The target is a recombinase family protein from Peribacillus, possibly a single domain of it.

Target sequence: MLIGYARVSTTGQDLETQWEILEKEGGEKLFVEKVTRTSTKQRAQLYEAIEFAREGDTLVVTEIDRLARSIMDLNKIVHELAEKGVNERFVREDMKFDGSNEENSLQTLLFNI

Starting minibinder sequence: SEEEKDRIMARIVARHLVKINRALKRAGKAKRDSVRRFLRSIAKLYKSDEEADEEADELMKIVLAAQ

Modelled complex:
């Protein structure tokens, strides 16, 4: 299943753009995080998307900075997705990572021996 | 600091990206562009847009030199 995650401001214009991209990529279920200046740390919808996802599903995001704010933050998110065998796709970067394949997993890349 | 840890992690990511995207030197322009965009997006997590472009170029040199 292709699961989309979008992170937008309250204005909504950015949402329309991300929604079009994620739907065009085949997003079947969309989770939308609306952030404000006081709620920029909230990730409730991201964790709902991770909890919804099952082994073999793909989390699709338009670009990396819509998913994570730092490499450490990205590492935590990728670790949780890898634990469930969930794949990652970043549309703008045109990058795909297999959640269950050690050689093609973002977790392996970020974990470092 | 958190910024220093992120920079160290970004360089580690760049060194290992070659293993994940196999045969990058034989890849077409589109694949190389994708890798550069990925590296720029990583750098943006701790740098400005201008600095991220410079970092991506530097990291791309490292990726292309490693095989």
């Amino acid at each position: 299943m292709l699961i989309g995650y979008a992170r937008v401001s309250t204005t909504g214009q950015d949402l329309e753009t991300q929604w079009e991209i994620l739907e065009k990529e085949g997003g079947e279920k969309l989770f939308v995080e609306k952030v404000t200046r006081t709620s920029t740390k909230q990730r409730a919808q991201l964790y709902e998307a991770i909890e919804f996802a099952r082994e073999g599903d793909t989390l699709v995001v338009t670009e990396i900075d819509r998913l994570a704010r730092s490499i450490m933050d990205l590492n935590k998110i990728v670790h949780e997705l890898a634990e469930k065998g969930v794949n990652e796709r970043f549309v703008r970067e045109d990058m795909k990572f297999d959640g269950s394949n050690e050689e093609n997993s973002l977790q392996t890349l970020l974990f470092n021996i | 600091s958190e910024e220093e840890k992120d920079r160290i992690m970004a360089r580690i990511v760049a060194r290992h990206l070659v293993k994940i995207n196999r045969a990058l030197k034989r890849a077409g322009k589109a694949k190389r562009d994708s890798v550069r965009r990925f590296l720029r997006s990583i750098a943006k997590l701790y740098k400005s847009d201008e600095e991220a472009d410079e970092e991506a170029d530097e990291l791309m040199k490292i990726v292309l030199a490693a095989q």

All structures and binding effects here are computed estimates that would need confirming by experiment.

The first candidate changes A to P at position 10 and L to R at position 45, and the model says this weakens the interface. No reliable pose emerges. In the parent sequence, A10 in the first helix grazes target I71, while L45 in the second rests against target R69, S70 and I71. Proline may disrupt the helix, and arginine brings a positive charge near target R69, so either could be responsible.

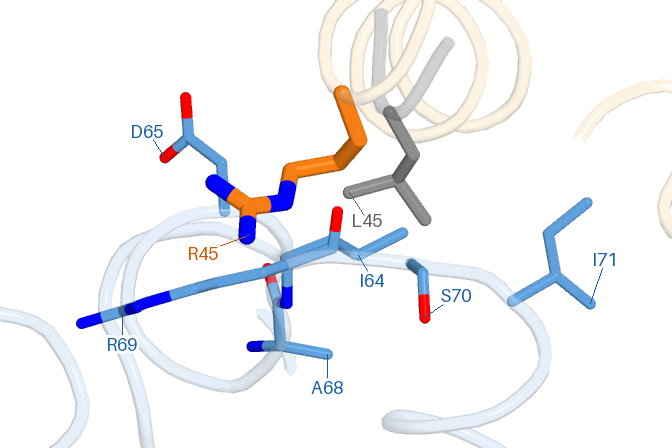
L to R at position 45, overlaid on the parent pose by target R69, S70 and I71, with the old side chain gray, the new one orange and target residues blue. Only one of the repeated predictions is pictured each time, with dashes for its possible hydrogen bonds; some don't hold up in repeat predictions, and the text doesn't count them.

Under R to K at position 32, predicted affinity holds steady. Neither side chain makes a lasting target contact from this spot in the second helix, and the charge is conserved. The parent sequence stays.

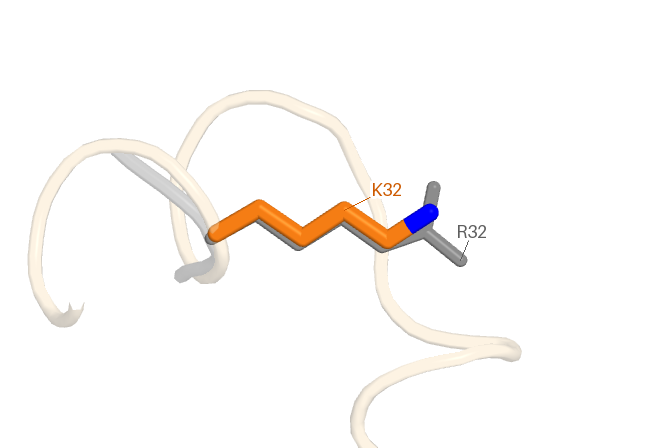
R to K at position 32, with no target residue near enough to draw.

If E to F at position 2 and D to T at position 6 are introduced, binding is expected to weaken. In the parent's first helix, E2 brushes target M72 and D6 lies against target I71. The candidate has no dependable pose, so the cause is unclear, although threonine's branching near the backbone tends to suit helices poorly.

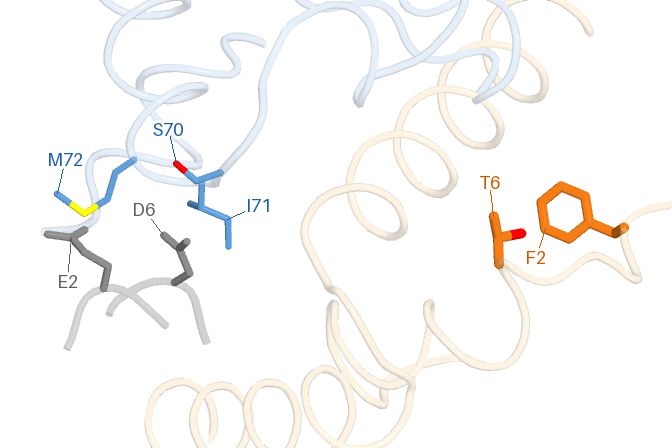
E to F at position 2 and D to T at position 6, overlaid on the parent pose near target S70, I71 and M72.

A to D at position 10 with H to W at position 16 gives predicted parity. Binder D10 loses alanine's faint touch on target I71. H16 only skims target L109 and N112, whereas W16 meets target L74 and N75 in a shifted pose. Binder I20 leaves target L109, and binder R37 loses its hydrogen bond to the target R92 backbone. Gains and losses may cancel, and the parent sequence stays.

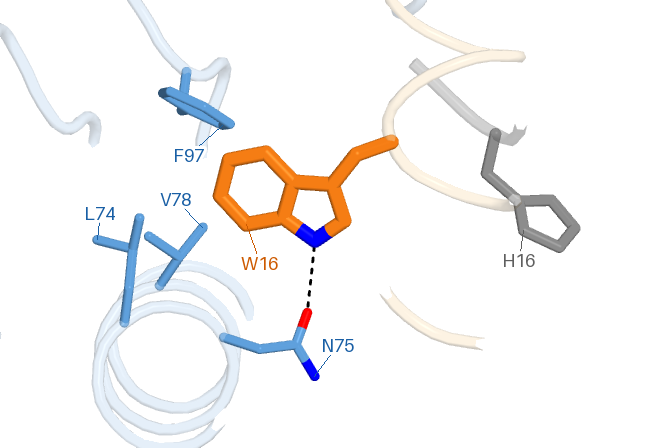
H to W at position 16 near target L74 and N75, with the old binder overlaid on the new pose.

Next is a binder carrying D to N at position 6 and I to R at position 12, which roughly matches the parent sequence in predicted binding. N6 has a lighter touch on target I71 than D6, while R12 reaches target I113 from a first-helix position that had no stable contact. The exchange brings no evident benefit, and neither edit is kept.

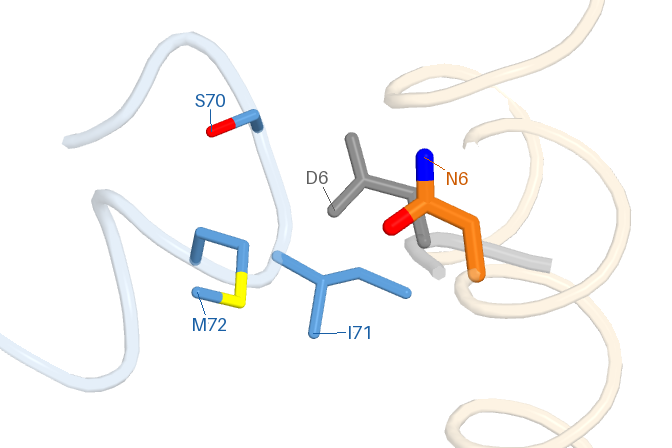
D to N at position 6, beside target S70, I71 and M72.

As I read the prediction, I to M at position 12 with L to I at position 45 is a loss for binding. The pose becomes uncertain. Binder I12 has no regular contact to lose, whereas L45 fits against target R69, S70 and I71. That makes leucine's shape the likelier requirement, though the edits are not separated.

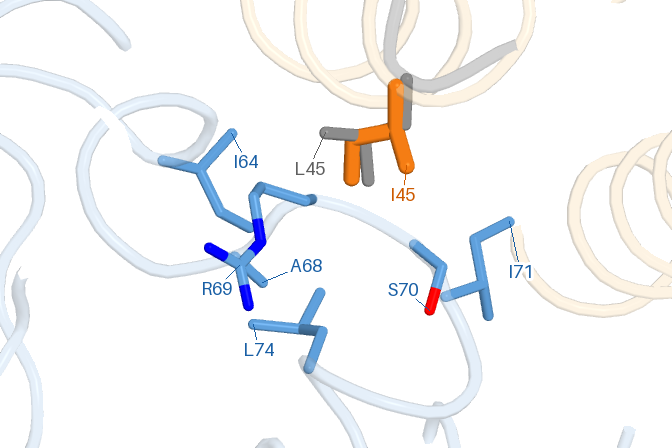
L to I at position 45, near target I64, R69, S70 and I71.

The model says D to Q at position 6 with V to I at position 13 greatly strengthens the interface. Where D6 simply leans on target I71, the longer Q6 hydrogen-bonds to its backbone and touches target S70. In the same helix, I13 keeps valine's contact with target L110 and adds L109, which binder F38 now also reaches. Extra reach toward both a backbone partner and a hydrophobic patch plausibly helps, but neither edit can take sole credit. This candidate becomes the parent sequence.

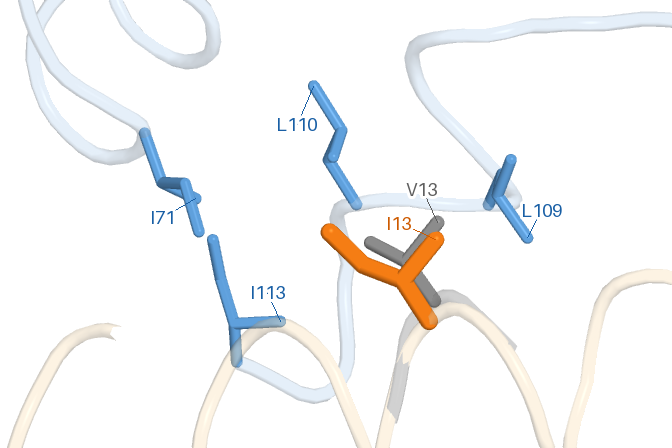
V to I at position 13, facing target I71, L109, L110 and I113.

Under F to L at position 38, predicted affinity goes down. From the second helix, F38 spans target I64, E93, M95, F97 and L109, but L38 retains only M95. Binder I12 also loses contact with target I113. Leucine is hydrophobic too, yet seems too small to replace the ring in this largely nonpolar pocket.

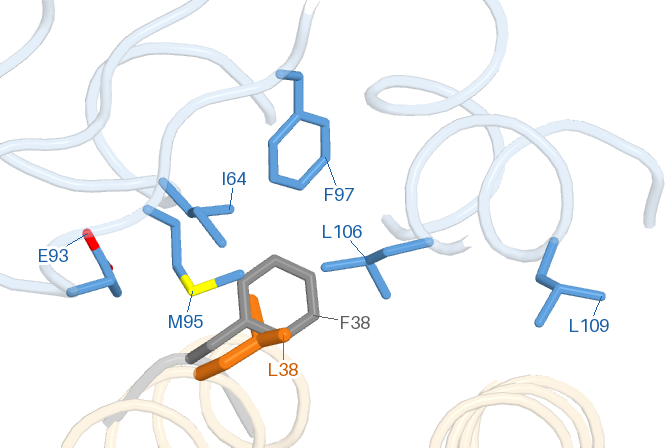
F to L at position 38, among target I64, M95, F97 and L109.

If F to K at position 38 and L to F at position 45 are introduced, binding is expected to weaken sharply. No trustworthy pose remains. Lysine puts a charge where F38 fills the nonpolar pocket, and phenylalanine adds bulk where L45 now nestles against target I64, D65 and R69 through I71. Both could contribute.

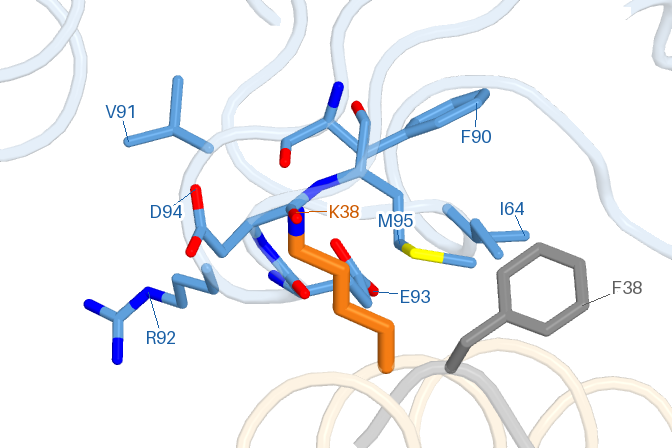
F to K at position 38, overlaid on the parent pose near target I64, E93 and M95.

L to W at position 45 gives a large predicted affinity loss. Compared with leucine, W45 adds contact with target A68 and L74 and hydrogen-bonds to target D65 and the A68 backbone. However, the pose shifts, separating binder L17 from target L109 and binder Y46 from target I71. The big ring apparently gains its local contacts at the expense of the overall fit.

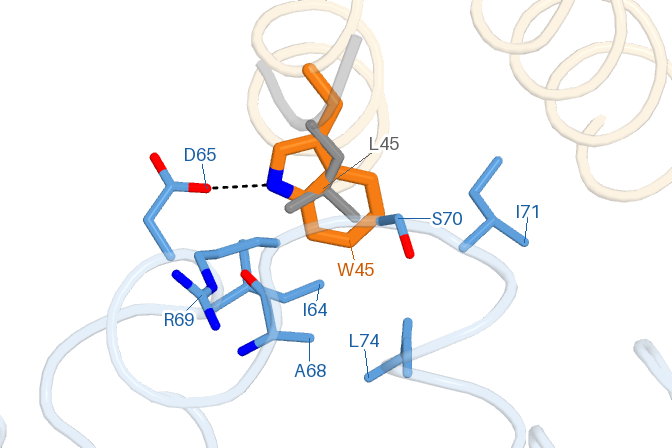
L to W at position 45, among target I64, D65, A68, I71 and L74.

The binder carrying A to N at position 23 outperforms the parent sequence in predicted binding. This loop position has no persistent target contact before or after, and binder L45 even loses its contact with target R69. The contacts do not explain the gain, though asparagine often suits turns. This candidate becomes the parent sequence.

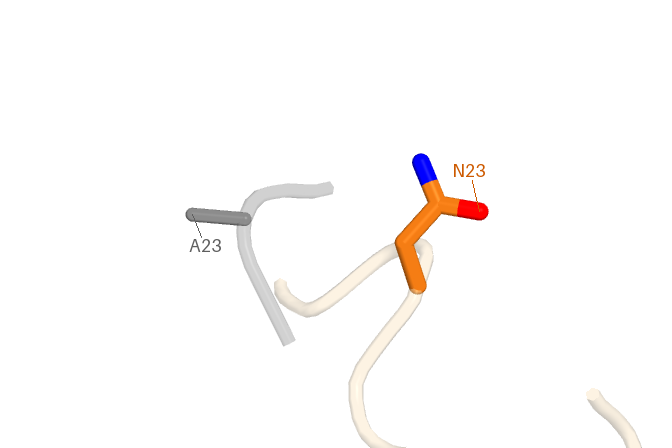
A to N at position 23, with the old binder overlaid on the new pose and no target residue near enough to draw.

To my eye, R to H at position 37 with L to W at position 45 is a heavy predicted loss. R37, in the second helix, hydrogen-bonds to the target R92 backbone and lies against E93, while H37 hydrogen-bonds to both residues. W45 again reaches target A68 and L74. New contacts form elsewhere, but binder Q6 loses target S70 and its bond to the I71 backbone. Tryptophan's earlier result makes it the main suspect, leaving histidine's effect unresolved.

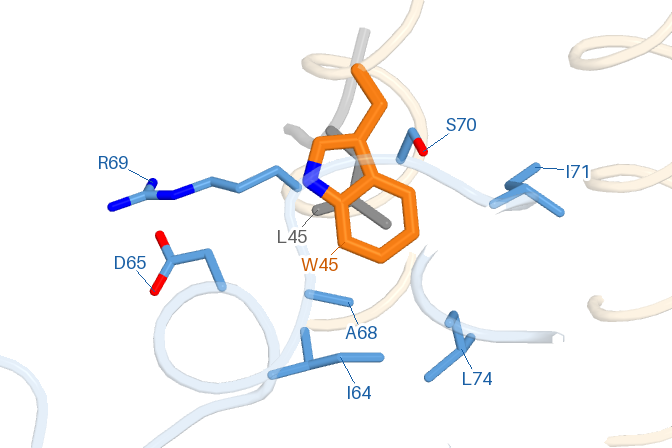
L to W at position 45, near target A68, R69, S70, I71 and L74.

The model says A to S at position 10 with F to L at position 38 greatly weakens the interface. S10 grazes target I71 just as alanine does. L38 again holds only target M95, giving up I64, F97, L106 and L109, and binder I12 leaves target N112 and I113. The underfilled pocket probably explains much of this, although serine may add to the cost.

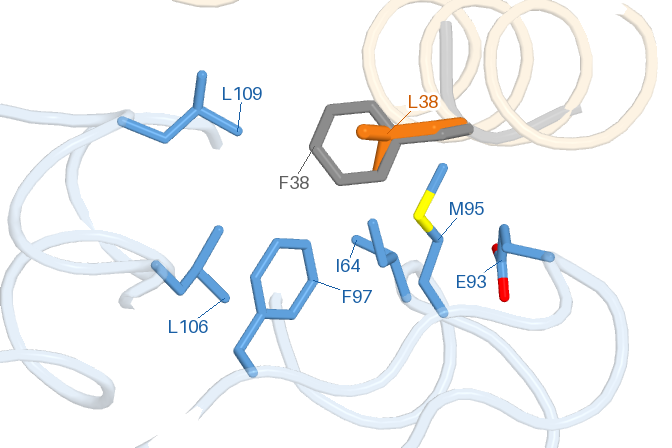
F to L at position 38, near target I64, M95, F97, L106 and L109.

Under L to E at position 17, predicted affinity falls steeply. L17 in the first helix presses against target L109, whereas E17 only skims target M95 and L109. Despite some new contacts elsewhere, binder Q6 loses its hydrogen bond and F38 leaves target L106. A carboxylate seems poorly suited to this greasy surface, where it would shed water without gaining a charged partner.

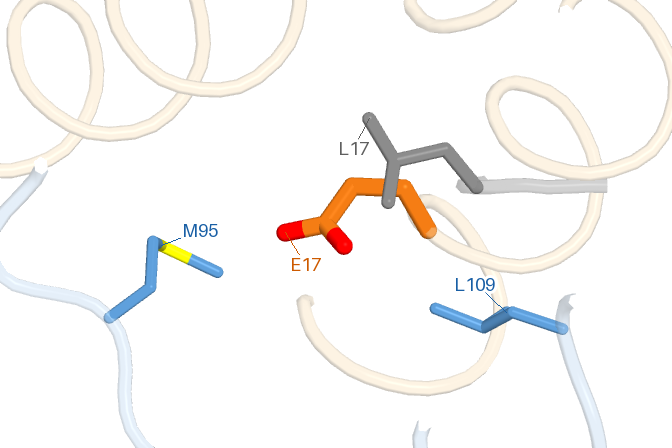
L to E at position 17, beside target M95 and L109.

If H to R at position 16 and N to Q at position 21 are introduced, binding is expected to improve. H16 rests on target N112, while R16 lies along target L109 and hydrogen-bonds to the backbone of L109 and F111. In the binder's loop, Q21 brushes target M95, where N21 had no steady partner. Binder I13 gains target I71 and L45 regains target R69, while I12 leaves target N112. Arginine's long reach to backbone carbonyls is a plausible explanation, but it is not isolated. This candidate becomes the parent sequence.

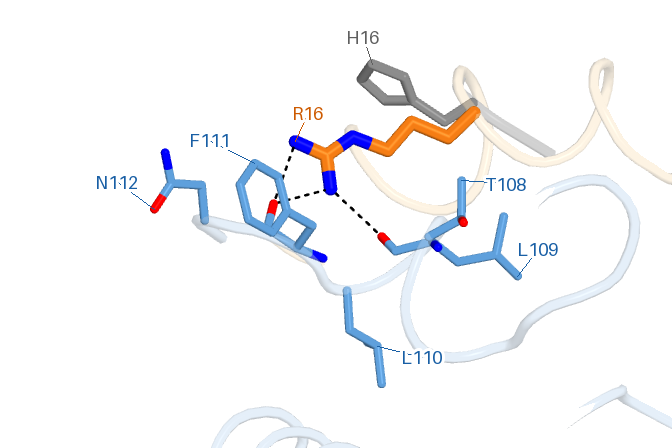
H to R at position 16, beside target L109, F111 and N112.

I to V at position 12 with L to E at position 17 gives a large predicted affinity loss. Binder I12 and L17 contact target I113 and L109 respectively, but neither replacement keeps a stable contact. The pose shifts, making new contacts through the second helix while binder Q6 loses its hydrogen bond and M9 leaves target M72. Glutamate was already costly alone, so valine's share is unknown.

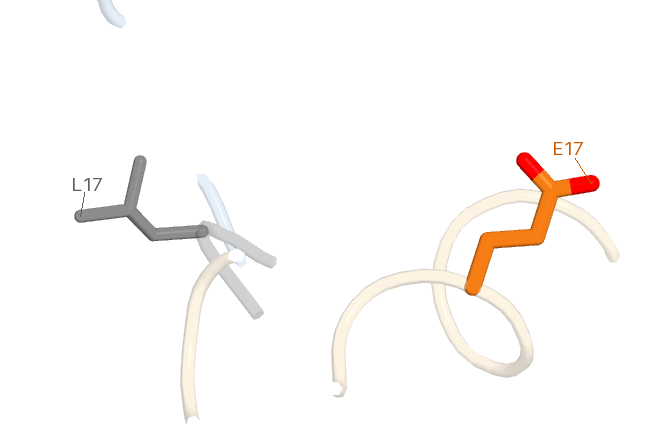
L to E at position 17, with the old binder overlaid on the new pose and no target residue near enough to draw.

The best design overall carries D to Q at position 6, V to I at position 13, H to R at position 16, N to Q at position 21 and A to N at position 23. It is predicted to bind far better than the start, with a confidently modelled interface.

Final sequence: SEEEKQRIMARIIARRLVKIQRNLKRAGKAKRDSVRRFLRSIAKLYKSDEEADEEADELMKIVLAAQ

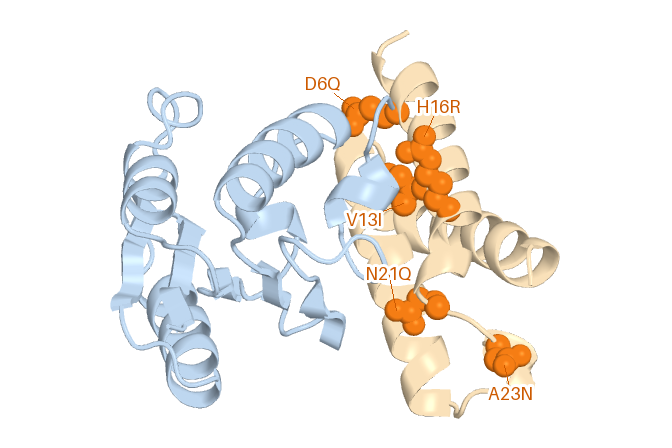
The final complex, with the target pale blue, the binder pale orange and side chains that differ from the start as orange spheres.

The predictions favor two helices presenting a well-fitted hydrophobic face. On the first, binder M9, I12, I13, L17 and I20 together cover target I71, M72, F97, L109, L110 and I113. On the second, position 38 favors phenylalanine against target I64, M95, F97, L106 and L109. Position 45 favors leucine beside target I64 and the R69 to I71 stretch, with binder I42 and Y46 also meeting I71.

Around this core, the favored design uses long polar side chains to reach the target's backbone: Q6 to target I71, R16 to target L109 and F111, and R37 to target R92. Binder S41 hydrogen-bonds to target E93 and K44 forms salt bridges with target E63 and D65, though neither is varied here. Asparagine is favored at binder position 23 for reasons the contacts leave open.

The clearest things to avoid, according to the predictions, are glutamate at position 17, shrinking position 38 to leucine and enlarging position 45 to tryptophan, whose extra local contacts come with a poorer predicted fit overall.